The target is a PIN domain-containing protein from Gemmatimonadota.

Target sequence: MKLLLDINVLLDVLLRREPWDESAAHLLTRIERGEASGFVAGHTLTTIHYIVSRARDRQSAAAAISDLLRFLDVVPVEKVDFSQALVLPIDDFEDAVQGAAALKIGADYVVTRDEAGFRALSIPSVNPGEILSLL
Starting binder, the first running best: MDKFEKEQLKKYPEAESNDEDIFRIMFWIYVYENPEKYGLDDEEGKKFVKERLKEYKKQLKELLQ

Predicted complex (target, then binder):
């Protein structure tokens, strides 16, 4: 099972955003054990580093990225993927690029708290609590 | 300072330093110390938890020196 993880699911863990952090951390441990293949889009990692750097510091952000790389595979985002993102019916461009990454790898789900934001994809979206029931 | 950080400072007052990395390490220790909560409480999960706790607890000791 291939899962594309939305940036906000990852930030919920990294910034301990209650109440969403618990199910997101639980999902990451199941991925770490190999019960699903977890993916993050390459551009998402740079955005995470920026956000965590501002919320904490640069060293903590680098350590957080290192943690994510232990759990997750990275989807390389290429020119064709940005071109695909521009034509996806997803309002937020950063989310559109995540959608293009999900399509590129043939993800079974996009894991997100904002299912409506990804509704237009052919790939279903589920929140972390829901996906835990499907593993 | 969030709720988790406040609880950890009760156990480790010395963590009040400016090192935000301590709380990241403490969070993963908390996760691995609660295997039933995070789907890690079977026999394979327990072996996995033991390895990860050893790694993070070593890092914590180094930061608290």
């Amino acid at each position: 099972m291939k899962l594309l993880l939305d940036i906000n699911v990852l930030l919920d863990v990294l910034l301990r955003r209650e109440p969403w952090d618990e199910s997101a951390a639980h999902l990451l441990t199941r991925i770490e054990r190999g019960e699903a293949s977890g993916f993050v889009a390459g551009h998402t990692l740079t955005t995470i580093h920026y956000i965590v750097s501002r919320a904490r510091d640069r060293q903590s952000a680098a350590a957080a990225i290192s943690d994510l790389l232990r759990f997750l595979d990275v989807v390389p985002v290429e020119k064709v993927d940005f071109s695909q993102a521009l034509v996806l019916p997803i309002d937020d461009f950063e989310d559109a690029v995540q959608g293009a990454a999900a399509l590129k790898i043939g993800a079974d789900y996009v894991v997100t708290r904002d299912e409506a934001g990804f509704r237009a994809l052919s790939i279903p979206s589920v929140n972390p609590g829901e996906i835990l029931s499907l593993l | 300072m969030d709720k988790f950080e406040k609880e950890q400072l009760k156990k480790y007052p010395e963590a009040e330093s400016n090192d935000e990395d301590i709380f990241r390490i403490m969070f993963w220790i908390y996760v691995y110390e609660n295997p039933e909560k995070y789907g890690l409480d079977d026999e394979e999960g327990k072996k996995f938890v033991k390895e990860r706790l050893k790694e993070y607890k070593k890092q914590l000791k180094e930061l608290l020196q």

Structures and outcomes here are all computed, not measured: a change in binding means a change in how favorable a structure prediction model finds that variant's interface.

The first mutant carries F4I and R24K. Note: the pair is expected to weaken the complex with the target severely, so the starting binder stays the running best. Phe4, in the binder's first helix, lies against target Arg16. Arg24, in the second helix, packs against target Ala63 and Asp67 and forms a salt bridge with Asp67. With both mutations in place, neither new side chain is placed reliably. Ile4 lacks the aromatic ring, while Lys24 keeps the positive charge, but this mutant can't show which change matters more.

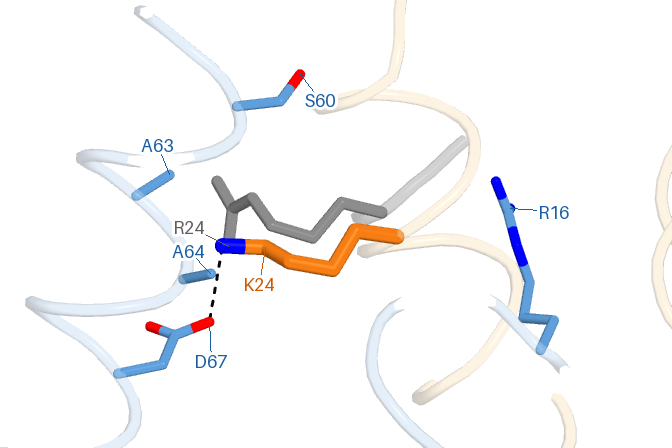
Close-up of R24K near target Arg16, Ser60, Ala63, Ala64 and Asp67, with the old side chain gray, the new one orange and the target's residues blue. The close-ups each come from a single predicted structure, whose polar contacts are dashed; the discussion ignores those that don't recur across predictions.

The D2N and E20A mutant changes two acidic residues that face target arginines. Once both mutations are made, the predicted interaction with the target is undermined, and the running best is kept. Asp2, in the loop at the start of the chain, forms a salt bridge with target Arg16, and Glu20, in helix 2, forms one with target Arg56. Asn2 instead hydrogen-bonds to the backbone of Arg16 and touches target Glu18. Ala20 still packs against Arg56, but without a charge. Giving up both salt bridges is a likely reason for the loss, though the two mutations aren't separated.

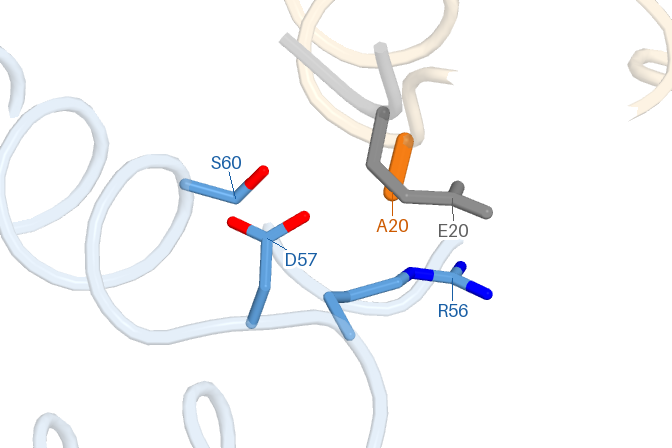
Close-up of E20A with target Arg56, Asp57 and Ser60.

Y38F and L40M come together in a loop between helices 2 and 3. The pair appears to improve predicted binding to the target, and this mutant becomes the running best. The direct contacts hardly change. Residue 38 still packs on target Glu22, Ala25 and His26, with its backbone hydrogen-bonded to Thr29, and residue 40 still covers target Thr29 and Arg33. Nearby, binder Tyr30 gains a hydrogen bond to Glu22, while Phe27 loses its packing on target Val13. These contacts don't clearly explain the gain, nor do they divide it between the mutations.

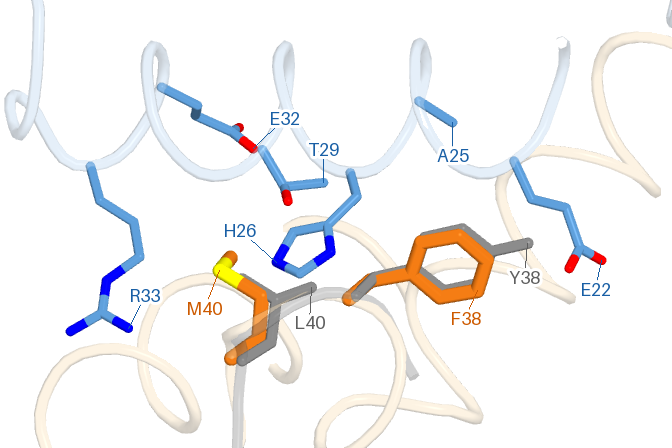
Close-up of Y38F and L40M with target Glu22, Ala25, His26, Thr29, Glu32 and Arg33.

The next mutant has R24K alone, now on the background with Phe38 and Met40. Computed R24K vs. the running best; outcome strongly negative for binding, and the mutation is dropped. Arg24 packs on target Ala63 and Asp67 and pairs its charge with Asp67; Lys24 has no reliable predicted placement. Lysine is also positively charged, so charge alone doesn't seem to be enough here. The inference is that the larger, differently shaped end of arginine suits this spot better.

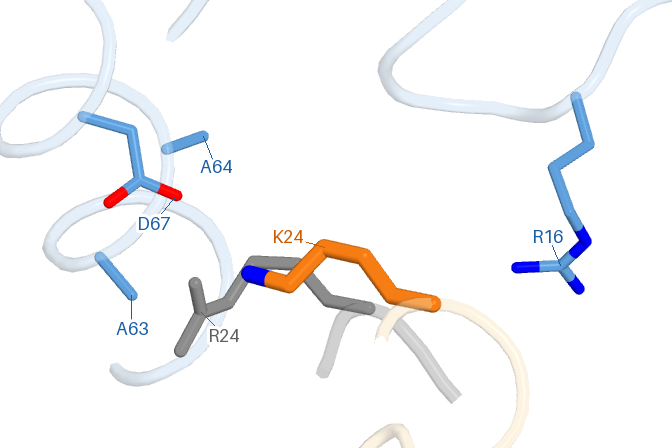
Close-up of R24K with target Arg16, Ala63, Ala64 and Asp67.

F38Y puts the starting residue back at position 38 while leaving Met40 in place. Note: F38Y is expected to weaken the complex with the target, so Phe38 stays in the running best. Tyr38 makes the same contacts as Phe38: packing on target Glu22, Ala25 and His26, plus the backbone hydrogen bond to Thr29. Around it, Tyr30 loses its hydrogen bond to Glu22, and the backbone of Lys37 loses one to His26, although Phe27 regains packing on Val13. The added hydroxyl finds no recorded partner on the target, which may be why the less polar ring is preferred.

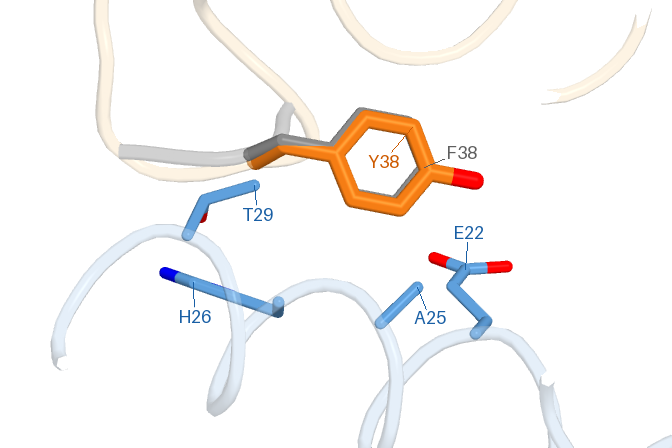
Close-up of F38Y with target Glu22, Ala25, His26 and Thr29.

Another mutant combines F4E, R24W and M40Q. Once all three mutations are made, the interaction with the target is badly undermined, according to the prediction, and none is kept. In the running best, Phe4 lies on target Arg16, Arg24 pairs with target Asp67, and Met40 packs on target Thr29 and Arg33. None of the replacements is placed with confidence. Tryptophan is large but uncharged, so it can't replace the salt bridge to Asp67; that probably contributes, but the shares of Glu4 and Gln40 remain unknown.

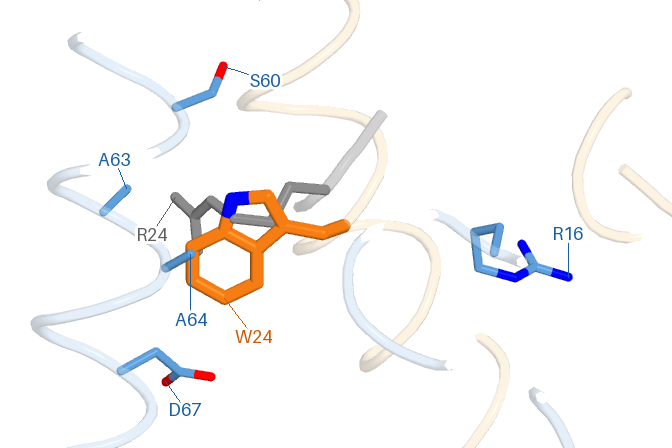
Close-up of R24W with target Arg16, Ser60, Ala63, Ala64 and Asp67.

Y32L is a single mutation in helix 2. It appears to impair predicted binding to the target, and Tyr32 stays. Tyr32 hydrogen-bonds to target Glu32; Leu32 has no lasting contact with the target. Farther away, binder Tyr56 loses a hydrogen bond to target Asp67, while Glu20 gains a salt bridge with Arg56 and Trp28 packs on Ala25. These gains don't make up for the loss in the prediction. A likely reason is that leucine's side chain can't form hydrogen bonds, leaving Glu32 without that polar partner.

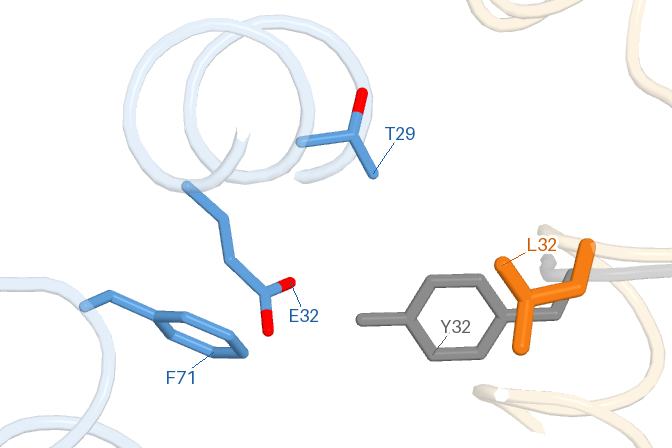
Close-up of Y32L with target Thr29, Glu32 and Phe71.

The D21P and R52M mutant changes one residue in helix 2 and one in helix 3. Computed D21P with R52M vs. the running best; outcome strongly negative for binding, so both are discarded. Asp21 has only light contact with target Ser60 and Ala63, and Pro21 has none that lasts. Arg52 forms a salt bridge with target Glu32, despite sitting near the like charge of Arg70, whereas Met52 has only slight contact with either. Met40 and Phe48 also lose some packing. Methionine has no charge to offer Glu32, a plausible part of the loss, but the effect of Pro21 can't be separated from it.

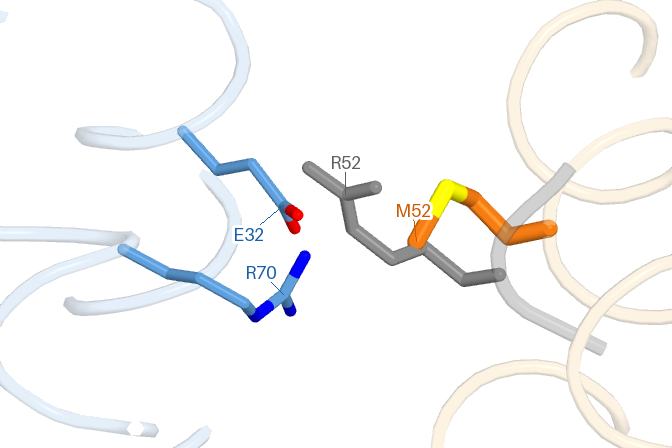
Close-up of R52M with target Glu32 and Arg70.

F4Y, K37R and E44S are made together. Note: this set is expected to weaken the complex with the target severely, and the running best doesn't change. Yet the modelled contacts look largely intact. Tyr4 still packs on target Arg16 and adds a hydrogen bond to it. Arg37, in the loop, keeps both the salt bridge to target Glu22 and the backbone hydrogen bond to His26. Ser44, in helix 3, hydrogen-bonds to target Arg33, which Glu44 only grazes. Asp2 now sits near the like charge of target Glu18, but the contacts don't account for so large a drop, and no single mutation can be blamed.

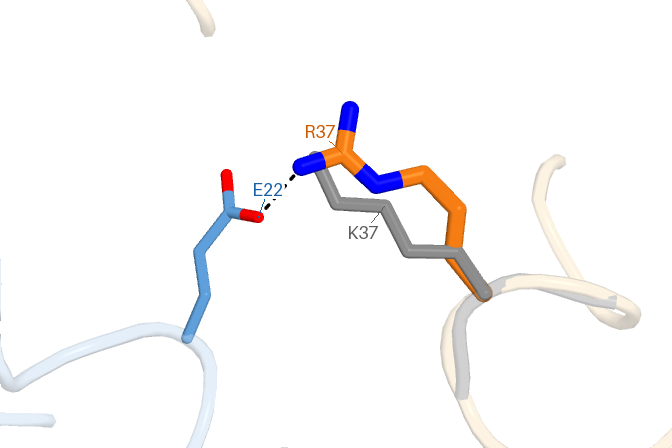
Close-up of K37R with target Glu22.

Y32T and E44Y form another pair. Once both mutations are made, the predicted interaction with the target is undermined, and neither is carried forward. Thr32 makes no steady contact, so the hydrogen bond from Tyr32 to target Glu32 is gone. Tyr44 packs on target Arg33, but Phe48 stops doing so, and Tyr56 loses its hydrogen bond to Asp67. Glu20 gains salt bridges with Arg16 and Arg56. Threonine does have a hydroxyl, but on a much smaller side chain, which may be why it doesn't replace tyrosine; the role of Tyr44 is unresolved.

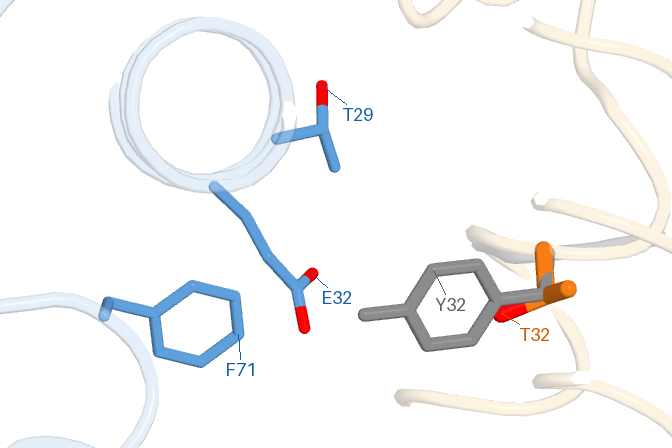
Close-up of Y32T with target Thr29, Glu32 and Phe71.

R24V is paired with R52E in the following mutant. The two appear to impair predicted binding to the target severely, and both arginines remain in the running best. Arg24 pairs with target Asp67, and Arg52 with target Glu32. Neither Val24 nor Glu52 has a dependable modelled position. Valine is uncharged and glutamate is negative, so both salt bridges to acidic target residues become impossible. That probably explains much of the loss, though not how it divides between the two sites.

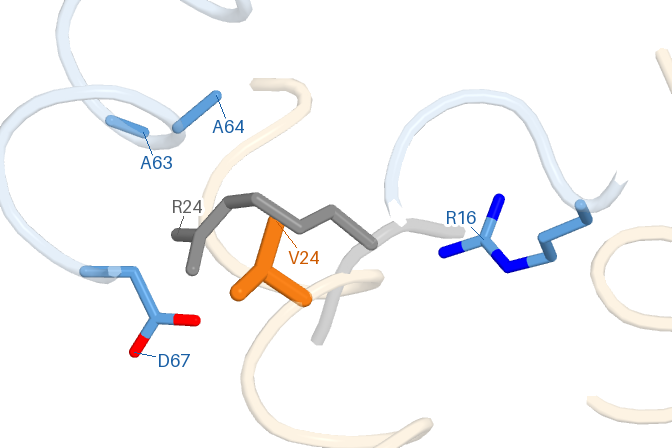
Close-up of R24V with target Arg16, Ala63, Ala64 and Asp67.

F48L trims a side chain in helix 3. Computed F48L vs. the running best; outcome positive for binding, so Leu48 is carried forward in a new running best. Phe48 packs on target Glu32 and Arg33; Leu48 keeps only the contact with Glu32. The backbone of Gly39, in the neighboring loop, gains a hydrogen bond to target His26. The smaller side chain may simply fit better beside the charged residues, but the contacts alone don't establish why.

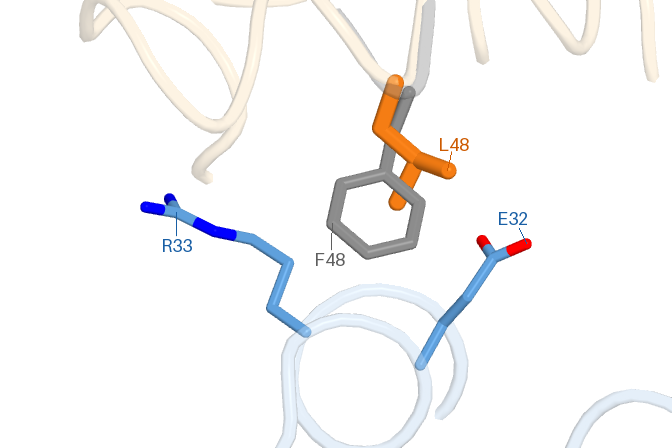
Close-up of F48L with target Glu32 and Arg33.

D2K and E20G again alter both acidic positions near the target's arginines. Note: the pair is expected to weaken the complex with the target, and Asp2 and Glu20 stay. Lys2 packs on target Arg16 but loses the salt bridge, because both residues are positive. Gly20 has only faint contact with target Arg56, Asp57 and Ser60, where Glu20 packs on Arg56. Phe27 regains packing on Val13. Removing both negative charges at once is a plausible cause, as in the D2N and E20A mutant, but neither mutation is isolated.

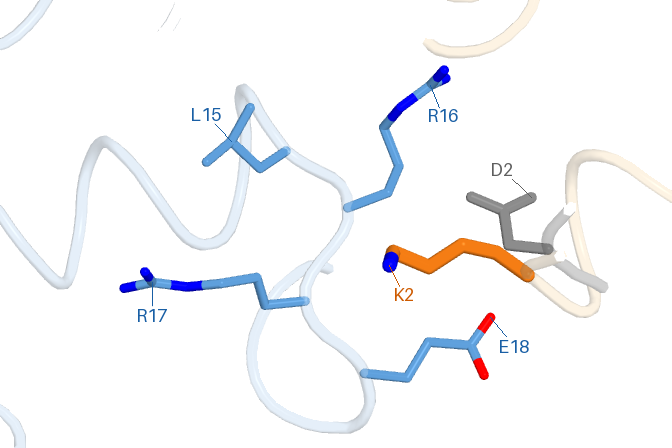
Close-up of D2K with target Leu15, Arg16, Arg17 and Glu18.

D2K also appears with M40L, this time with Glu20 retained. Once these mutations are made, the interaction with the target is predicted to be about the same as in the running best, which is therefore kept. Lys2 loses the salt bridge to target Arg16, but its side chain hydrogen-bonds to the backbone of Leu15 and Arg16, even with the like charge of Arg56 close by. Leu40 packs on Thr29 and Arg33 just as Met40 does. Glu20 gains a salt bridge with Arg16, which may offset the lost acid at position 2.

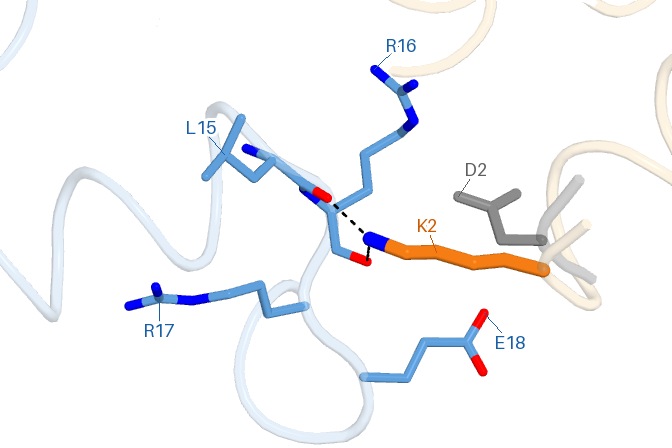
Close-up of D2K with target Leu15, Arg16, Arg17 and Glu18.

E20G, I22F and M40L are combined in one mutant. The set appears to improve predicted binding to the target, and it becomes the running best. Gly20 loses the packing on target Arg56, but its backbone hydrogen-bonds to target Asp57. Neither Ile22 nor Phe22 has a steady target contact, and Leu40 keeps the packing on Thr29 and Arg33. Elsewhere, Glu5 gains a salt bridge with Arg56 and Arg24 adds packing on Ala64. Glu5 may thus supply the negative charge that residue 20 no longer offers, but the gain belongs to the set, not to any one mutation.

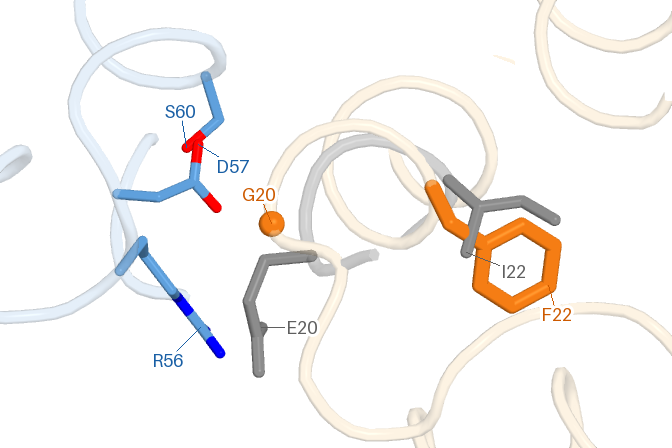
Close-up of E20G and I22F with target Arg56, Asp57 and Ser60.

K37H is a single loop mutation. Computed K37H vs. the running best; outcome about flat for binding, so Lys37 is retained. Lys37 forms a salt bridge with target Glu22. His37 loses it, while its backbone gains a hydrogen bond to target His26. One contact may roughly offset the other.

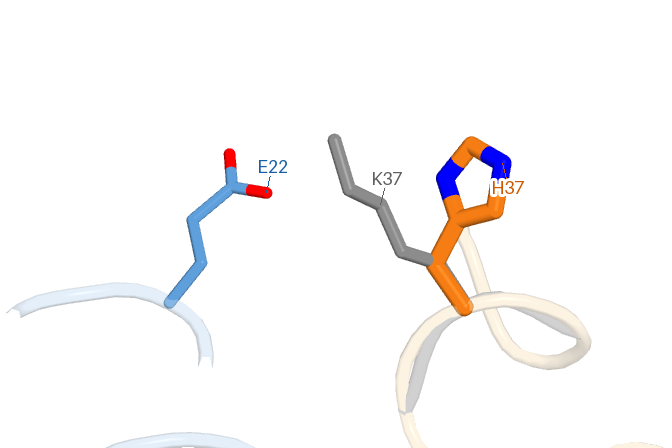
Close-up of K37H with target Glu22.

The overall best is the mutant with E20G, I22F and M40L. Compared with the starting binder, it carries E20G, I22F, Y38F and F48L, with Leu40 back to the original residue, and its predicted binding is far better.

Final binder: MDKFEKEQLKKYPEAESNDGDFFRIMFWIYVYENPEKFGLDDEEGKKLVKERLKEYKKQLKELLQ

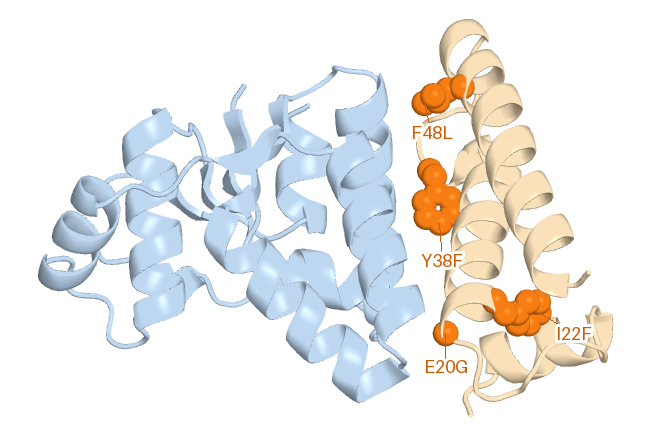
The whole final complex, with the target pale blue, the binder pale orange and the side chains that differ from the start shown as orange spheres.

What this target wants, as far as the predictions go, is a binder that matches its charges and keeps a few well-shaped side chains between them. The clearest requirement is arginine at position 24, against target Ala63, Ala64 and Asp67. Lysine alone is strongly disfavored there, and the mutants with tryptophan or valine also fare far worse, though alongside other changes. Arg52 opposite target Glu32 looks similar: methionine and glutamate both appear in much weaker mutants, but never alone.

Tyrosine is favored at position 32, where it can hydrogen-bond to Glu32. Leucine alone is worse, and threonine is worse in a pair. At position 38 the predictions favor a ring without the hydroxyl, phenylalanine over tyrosine, and at position 48 leucine over phenylalanine. Leucine and methionine make the same contacts at position 40, so a medium-sized nonpolar side chain seems suitable there, although neither swap is tested alone.

Around target Arg16 and Arg56, the predictions favor keeping some negative charge. Both mutants that lose the acids at positions 2 and 20 together are worse, while losing just one, alongside other changes, can be neutral or better. Glu5 bridges both arginines in the final model. Phe4 packs on Arg16, and every mutant that replaces it is far worse, but always with other changes, so keeping it is the cautious choice. Lys37 tolerates histidine when that is the only change.

Trp28, which packs on target Val13 and Phe71 and hydrogen-bonds to Asp67, and Asp42, which pairs with Arg33, are never changed, so their importance is inferred from contacts alone. Above all, the predictions advise against removing a positive charge that faces Asp67 or Glu32, and against assuming that preserved contacts mean preserved binding: the F4Y, K37R and E44S mutant keeps most of its contacts and still fares far worse.